The target is an antibiotic biosynthesis monooxygenase from Chitinilyticum, or possibly one domain of it. Its site combines hydrophobic helix and strand surfaces with loops bearing histidines and aspartates.

Target sequence: MYIQTVIFSLHPDVPDEAFLPLAAELHDWLRRQPGFASYALYRGQGEWMDQIFWLSEPEAQEANRRFNASTLAPRLLALVDSHHHGFSGSCTDLSEWLKPPV

Starting antibody Fv: VH: EVQLVESGGDLVKPGGSLKLSCAASGFTFSKDYMSWVRQTPDKRLEWVATIKRGGNEKYYPDTVKGRFTISRDNAKNTLYLQMSSLKSEDTAMYYCTRNPYKSLDGDDNSNYWGQGTSVTVSS VL: NIMMTQSPSSLAVSAGEKVTMNCKSSQSLFPYIWSVYYRAWYQQKPGQSPKLLIYWISTRASGVPDRFTGSGSGTDFTLTISSVQTEDLAVYYCHQIDSQLRQTFGGGTKLEIK

Folding the sequences together gives this model.
Amino acid sequence: MYIQTVIFSLHPDVPDEAFLPLAAELHDWLRRQPGFASYALYRGQGEWMDQIFWLSEPEAQEANRRFNASTLAPRLLALVDSHHHGFSGSCTDLSEWLKPPV
Amino acid sequence: EVQLVESGGDLVKPGGSLKLSCAASGFTFSKDYMSWVRQTPDKRLEWVATIKRGGNEKYYPDTVKGRFTISRDNAKNTLYLQMSSLKSEDTAMYYCTRNPYKSLDGDDNSNYWGQGTSVTVSS
Amino acid sequence: NIMMTQSPSSLAVSAGEKVTMNCKSSQSLFPYIWSVYYRAWYQQKPGQSPKLLIYWISTRASGVPDRFTGSGSGTDFTLTISSVQTEDLAVYYCHQIDSQLRQTFGGGTKLEIK
């Protein structure tokens, strides 16, 4: 499993009604990508966060490249003010360090 | 229908200062990110500055950071570039441009450039 | 520290010939879906300011003839003119804007018509 997380803000004059349908289109676009596992979108105080889970890092990287060439990318980027903070990484398997079940 | 008209270019000595202006019409100026791009005598294009819609966020390459200040007056539909500590390598045609990330509707086929204003830095 | 490598630097062709020019971005990583790079092509005819031809890799700007085609993926993108006309004499520049709004231009391709 490989995760991508971004915290971002919308332009001040963008209402939820303009953003949420495009976020749903992003979710539908992601569902069609090889290796997609799940998507979650969270509203914070003045910010948004999304999380994308992938089966593997190569599949996530390839999806990022396809998104860059998509007609959806410019539509979504018109609504966001700036890129704030991103994290991406592989799931760490803790089973070596877990205690045996009782 | 989009028009961008740059002005204020001049001949200046090294270390001098100059303020460029760009009058905008034919679009909703206050909703667009705006940029300055220059073309040096060897015909290379170089980004100089970008300003977001509200005017509070400004971006510069290292080559001009600390010397140039981009600003805007949304009431007058005017973009500015204040240049100081000018060097011979700042000699160029300066263009005012719309940033393609500017439209909520995604209509960015009107990324127009003005005719430019010429800045020469020479002793 | 993103660089745009544009090739060829110049070329001369006869009217009606097909022309392809290329740009390569030094940006090779797409760590997030939001790592989107705006990519465009500009035409600058002698004595004129640059004019947008292609934006978002492959979309023609309004009024641009369909003989101009943009394509690409990843770090590589191209401009193709399917049947060059005499009015296509110009320098062509590729352009990228990154997610932090930094802008980079290619060195240009000078197209001459024999």

All structures and binding effects here are computed estimates, with no experimental test behind them. H: and L: mark the binder's heavy and light chains, unprefixed residues belong to the target, and numbering is sequential along each chain.

Initially, CDR-L1 sets L:Ile33, L:Trp34 and L:Val36 against a hydrophobic patch including Val6, Phe8, Phe67 and Leu77. In CDR-H2, H:Lys52 and H:Arg53 form salt bridges with Asp81 and Asp13, respectively.

## Design 1

What does L:p.Ser28His/L:p.Tyr32Arg do?

Result: It is expected to hurt. In the current lead, L:Ser28 grazes Arg65, while L:Tyr32 rests against Val6, His83 and Gly86. Arginine may bring charge too near hydrophobic Val6, but no reliable pose emerges to check this.

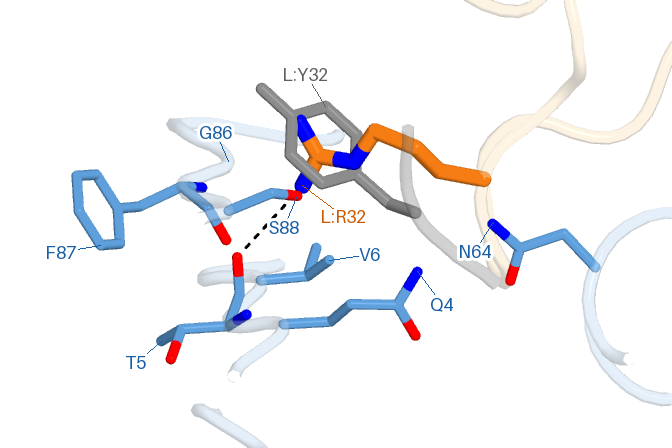
L:p.Tyr32Arg near Val6 and Gly86, with the old side chain gray, the new orange and target residues blue. In every panel, a dashed line is a polar contact in that particular model; the discussion ignores those that don't recur across predictions.

## Design 2

How does H:p.Arg53Leu/L:p.Phe30Gln/L:p.Ser99Gln fare?

Result: The combination is computed to be unfavorable, and its placement is uncertain. Leucine cannot keep the Asp13 salt bridge, and glutamine replaces a ring lying along Asn64, Arg65 and Asn68. Either could matter; L:Ser99 only brushes His83.

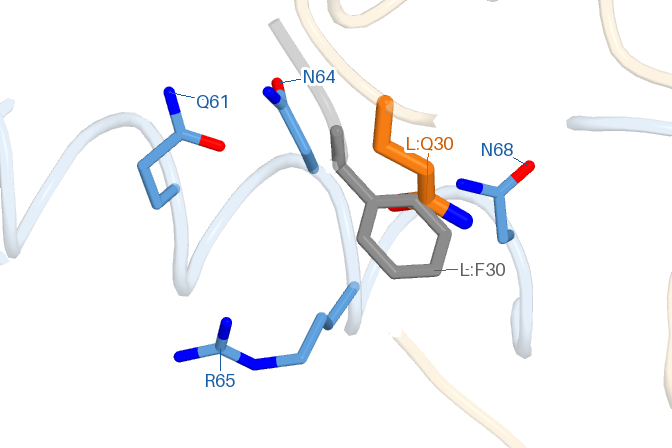
L:p.Phe30Gln beside Asn64, Arg65 and Asn68.

## Design 3

What follows from H:p.Lys52Asp/H:p.Leu104Ile/L:p.Val36Pro?

Result: These edits are expected to hurt. Without a dependable pose, explanations are tentative: H:Asp52 may repel Asp81, and proline may distort the loop where valine meets Phe67 and Leu77.

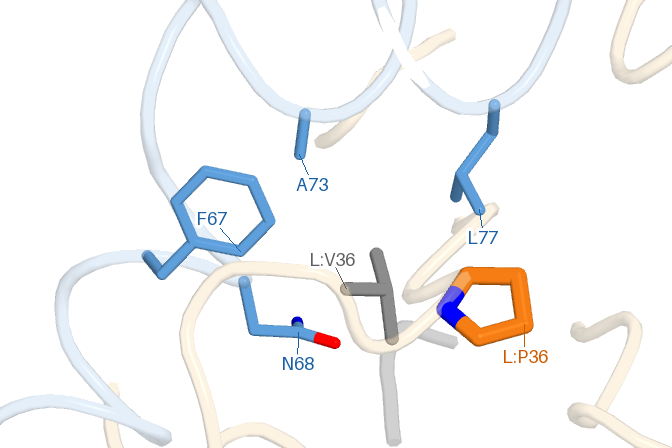
L:p.Val36Pro overlaid on the earlier pose, near Phe67 and Leu77.

## Design 4

Does L:p.Ser35Lys/L:p.Trp56Met help or hurt?

Result: It is expected to hurt, and the new contacts are unresolved. Lysine may crowd the spot where serine skims Asn68, while methionine removes a broad ring from Pro74.

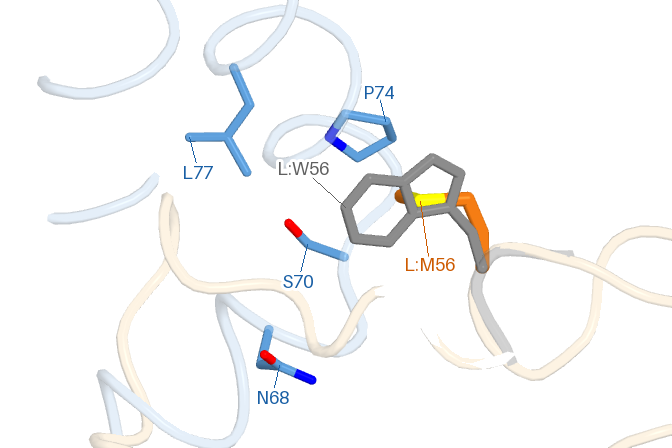
L:p.Trp56Met overlaid on the earlier pose, near Pro74 and Leu77.

## Design 5

What about H:p.Arg53Thr/L:p.Tyr32Leu/L:p.Trp56Tyr?

Result: The computed effect is about neutral, so the current lead stays. The pose shifts, and H:Thr53 gives up His11 and Asp13. L:Leu32 retains Val6 and Gly86, while L:Tyr56 trades Pro74 for Leu77, hydrogen-bonding to its backbone. Gains may offset losses.

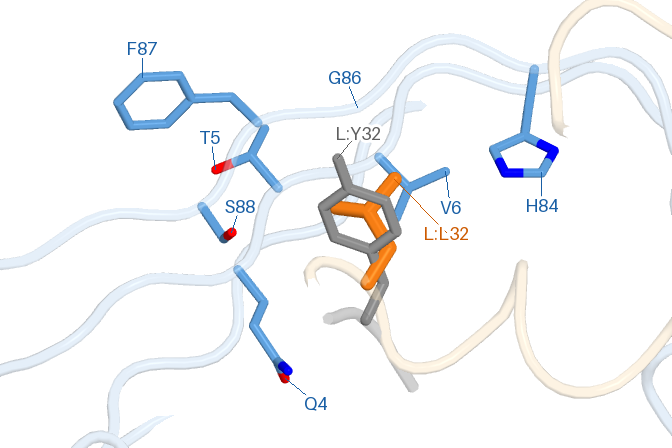
L:p.Tyr32Leu beside Val6 and Gly86.

## Design 6

How does H:p.Lys52Asn/L:p.Ile33Asn/L:p.Ser35Gln compare?

Result: It is computed to be unfavorable, with no trustworthy pose. One asparagine removes the charge facing Asp81; the other puts an amide where isoleucine nestles among Trp29, Ile52 and Phe67, probably a poor match.

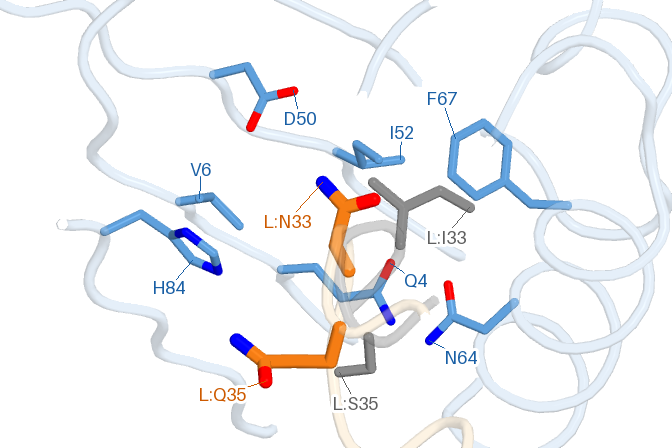
L:p.Ile33Asn/L:p.Ser35Gln near Ile52, Phe67 and His84.

## Design 7

What comes of H:p.Arg53Gly/L:p.Ser28Asn?

Result: Little change is expected, and neither edit is kept. Neither new residue holds a target contact, but H:Lys31 takes over the Asp13 salt bridge, possibly compensating for the missing arginine.

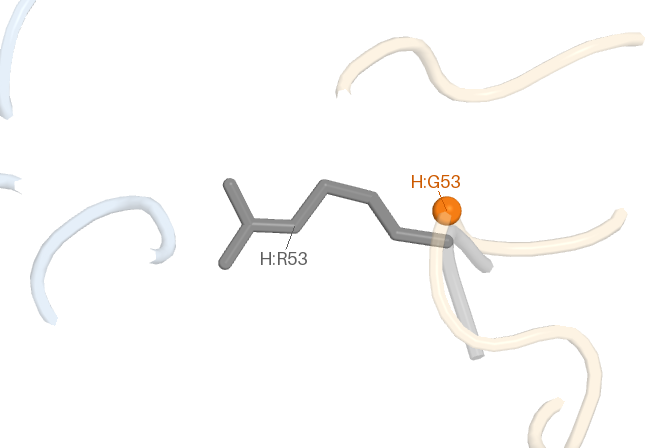
H:p.Arg53Gly, with the old binder overlaid on the new pose.

## Design 8

Does H:p.Asn56Ser/H:p.Asn99Asp matter?

Result: It is computed to be roughly neutral and is set aside. Neither position steadily engages the target before or after, which may explain the indifference.

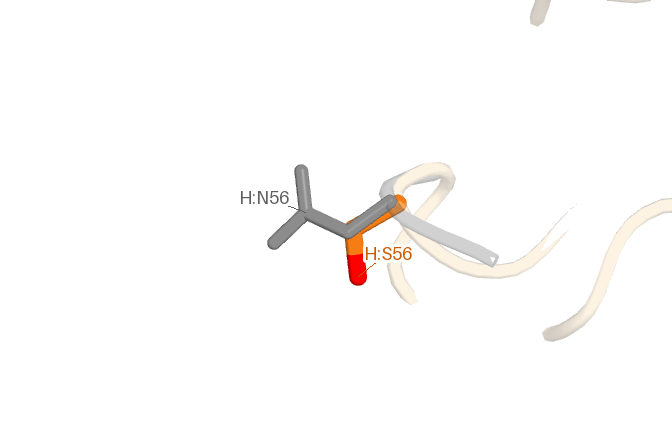
H:p.Asn56Ser, with the old binder overlaid on the new pose.

## Design 9

What does H:p.Leu104Ile/L:p.Phe30Leu change?

Result: No clear effect is expected, and the current lead stands. H:Ile104 reaches His11, where leucine only grazes Ala78. L:Leu30 covers less helix but keeps Asn68 and a backbone hydrogen bond to Asn64, suggesting the ring is dispensable.

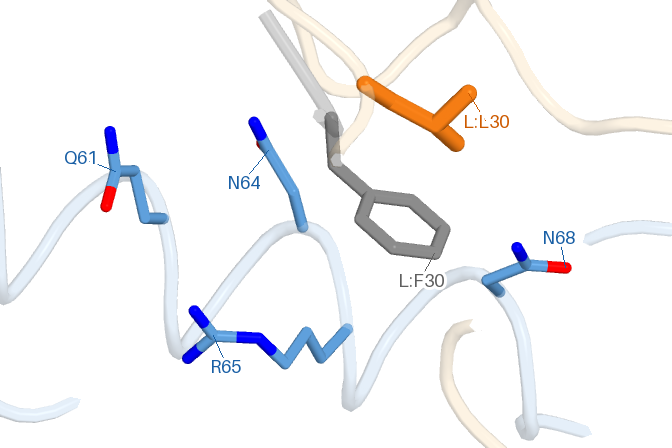
L:p.Phe30Leu beside Asn64 and Asn68.

## Design 10

How does H:p.Lys52Thr/L:p.Phe30Asn/L:p.Arg39Asp perform?

Result: The set is expected to hurt and yields no reliable pose. Threonine cannot form the Asp81 salt bridge, asparagine offers the helix little nonpolar surface, and aspartate reverses a charge near Asn68. Their shares cannot be separated.

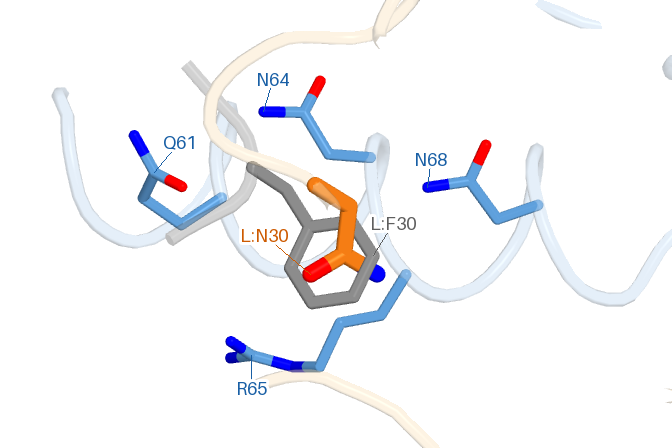
L:p.Phe30Asn beside Asn64, Arg65 and Asn68.

## Design 11

What happens with L:p.Val36Ser/L:p.Trp56Ile?

Result: The pair is computed to make little difference and is dropped. L:Ser36 loses valine's contacts, but L:Ile56 extends beyond Pro74 to Asn68, Ala73 and Leu77, apparently covering much of the vacated surface.

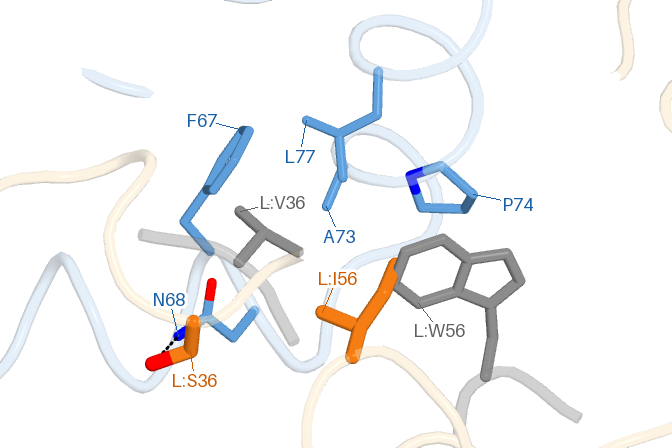
L:p.Val36Ser/L:p.Trp56Ile near Ala73, Pro74 and Leu77.

## Design 12

Where does H:p.Lys52Gln/H:p.Glu57Asp land?

Result: It is expected to match the current lead, which stays. The Asp81 salt bridge disappears, but H:Asp57 hydrogen-bonds to His83, whereas glutamate sits near like-charged Asp81. That exchange may cover the loss.

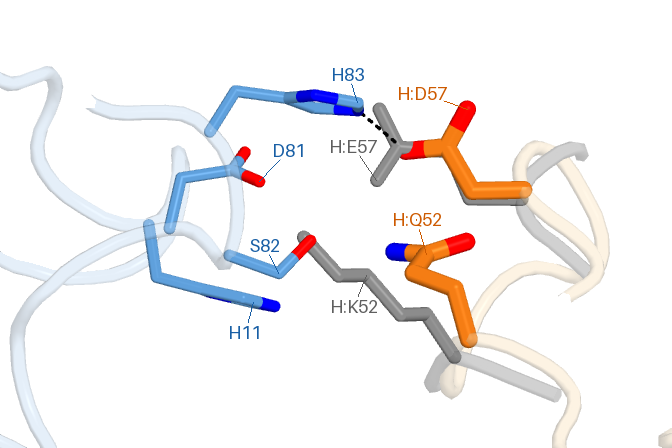
H:p.Lys52Gln/H:p.Glu57Asp near Asp81 and His83.

## Design 13

What is the effect of H:p.Lys52Leu/L:p.Ile33Tyr/L:p.Trp34Lys?

Result: It is computed to be unfavorable, leaving the pose uncertain. Lysine replaces a ring surrounded by Val6, Phe8, Leu77 and Val80, where burying charge is probably costly despite nearby Asp50. Tyrosine's bulk and the loss of Asp81's partner may also contribute.

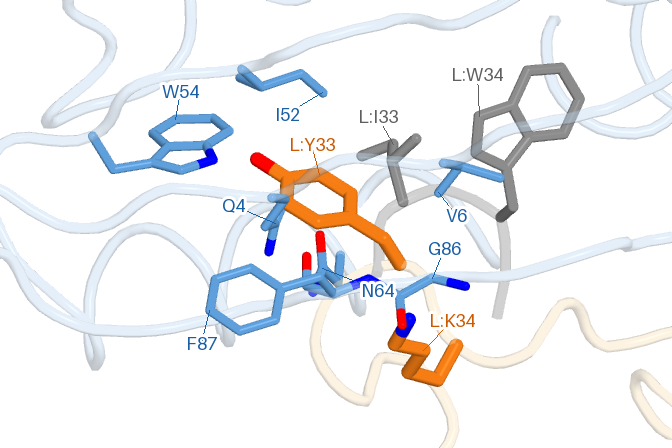
L:p.Ile33Tyr/L:p.Trp34Lys overlaid on the earlier pose, near Val6 and Ile52.

## Design 14

How does H:p.Arg53Lys/L:p.Ser35Ala fare?

Result: The pair is expected to hurt, and no dependable pose emerges. Lysine preserves the charge facing Asp13, and serine hardly meets Asn68, so the contacts do not explain this.

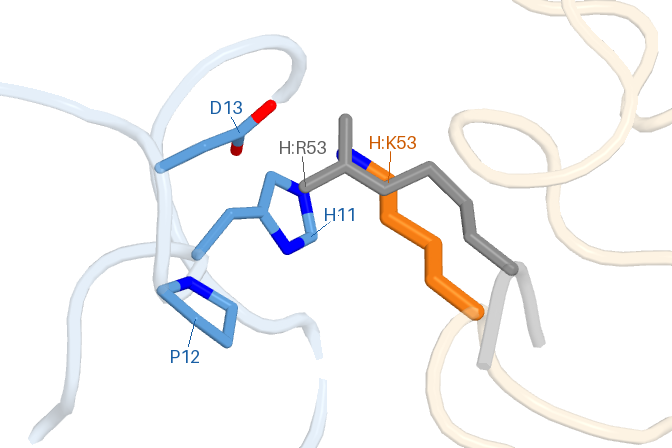
H:p.Arg53Lys beside His11 and Asp13.

## Design 15

What does L:p.Tyr32Asn/L:p.Trp34Tyr/L:p.Tyr37Met do?

Result: It is computed to be strongly favorable and becomes the current lead. L:Asn32 keeps Val6 and exchanges His83 and Gly86 for Gln4. L:Tyr34 retains Val6, Phe8, Leu77 and the Asp50 hydrogen bond, swapping Val80 for His84. L:Met37 trades a backbone bond to Asn68 for contact with Leu77.

A hydroxyl-tipped ring plausibly suits a hydrophobic pocket containing an aspartate, though no edit can be credited alone. Elsewhere, H:Lys31 gains a salt bridge to Asp13, and H:Arg53 one to Asp81.

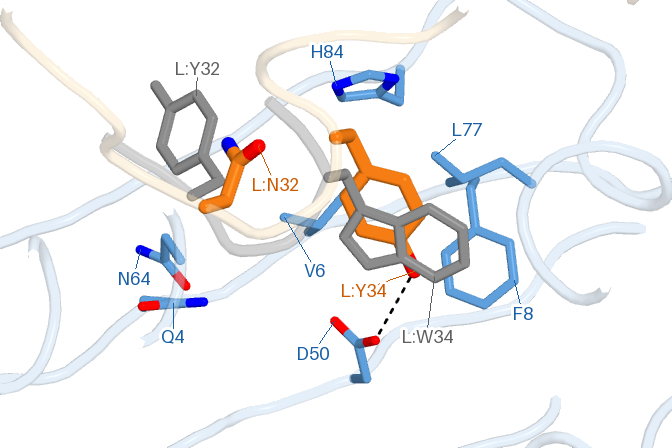
L:p.Tyr32Asn/L:p.Trp34Tyr near Gln4, Val6, Phe8 and Asp50.

## Design 16

What follows from H:p.Gly54Asp/L:p.Pro31Lys/L:p.Met37His?

Result: Against the new lead, it is expected to hurt. L:Lys31 adds a backbone hydrogen bond to Gln4, while L:His37 leaves Leu77 for a backbone bond to Asn68. H:Asp54 makes no lasting contact, and H:Lys31 loses Asp13. The losses may outweigh the added bonds.

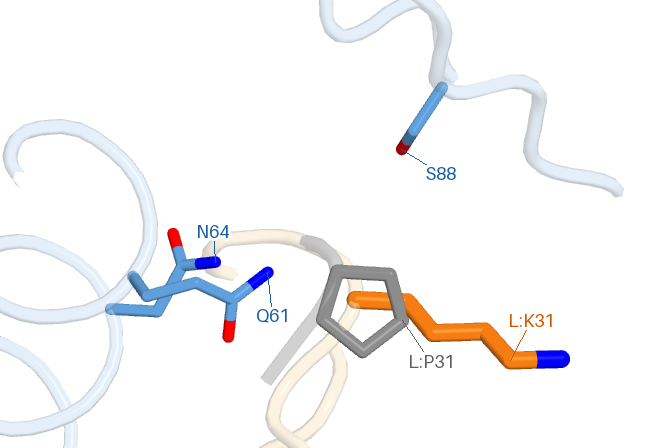
L:p.Pro31Lys near Gln61, Asn64 and Ser88.

## Design 17

How does L:p.Phe30Pro/L:p.Pro31Lys compare?

Result: This pair is expected to help greatly and joins the current lead. L:Pro30 sheds phenylalanine's packing and Gln61 bond but keeps the backbone bond to Asn64. L:Lys31 bonds through its backbone to Gln4 as well as Ser88.

Moving proline one position may favor a better-fitting loop shape, though neither edit is isolated. H:Tyr33 also gains a hydrogen bond to His11, and H:Arg53 exchanges Asp81 for the Ala78 backbone.

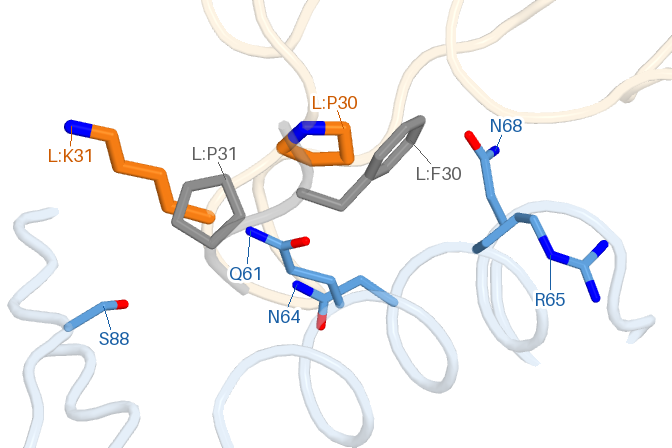
L:p.Phe30Pro/L:p.Pro31Lys near Asn64 and Ser88.

## Design 18

What comes of H:p.Tyr33Phe/H:p.Lys52Thr/H:p.Ser103Thr?

Result: The combination is computed to be unfavorable. H:Phe33 still touches His11 but lacks the hydrogen-bonding hydroxyl, and H:Thr52 loses Asp81 and Ser82. H:Thr103, like serine, only skims Ala78, so the lost polar contacts seem the likelier cause.

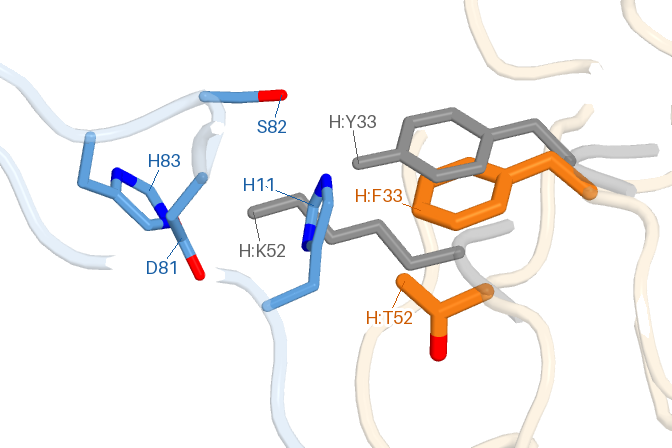
H:p.Tyr33Phe/H:p.Lys52Thr near His11, Asp81 and Ser82.

## What the predictions favor

Design 17 is the best overall, with predicted binding far better than the start. It carries L:p.Phe30Pro/L:p.Pro31Lys/L:p.Tyr32Asn/L:p.Trp34Tyr/L:p.Tyr37Met, all in CDR-L1.

Final sequence: VH: EVQLVESGGDLVKPGGSLKLSCAASGFTFSKDYMSWVRQTPDKRLEWVATIKRGGNEKYYPDTVKGRFTISRDNAKNTLYLQMSSLKSEDTAMYYCTRNPYKSLDGDDNSNYWGQGTSVTVSS VL: NIMMTQSPSSLAVSAGEKVTMNCKSSQSLPKNIYSVMYRAWYQQKPGQSPKLLIYWISTRASGVPDRFTGSGSGTDFTLTISSVQTEDLAVYYCHQIDSQLRQTFGGGTKLEIK

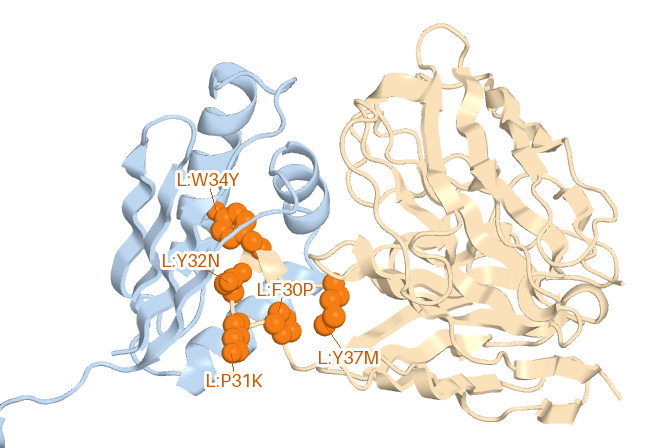
The final complex, with the target pale blue, the binder pale orange and changed side chains as orange spheres.

The predictions favor a CDR-L1 that fills the hydrophobic patch: aliphatic L:Ile33 and L:Val36 against Phe67, and an aromatic hydrogen-bond donor, L:Tyr34, reaching Val6, Phe8 and Asp50. L:Pro30, L:Lys31 and L:Met37 attach through their backbones, with compact, neutral L:Asn32 beside Val6. Nearby, L:Trp56 supplies nonpolar cover for Pro74 and Leu77.

At the target's loops, they favor polar partners: H:Tyr33 and H:Arg53 for His11, positive H:Lys52 for Asp81, and H:Lys102 for the backbone around Val80.

They argue against charge at L:32 or L:34, proline at L:36, polar replacements for L:Ile33, amides at L:30, replacing L:Ser35, and removing H:Lys52 without compensation. Each caution is an inference from edits made in combination.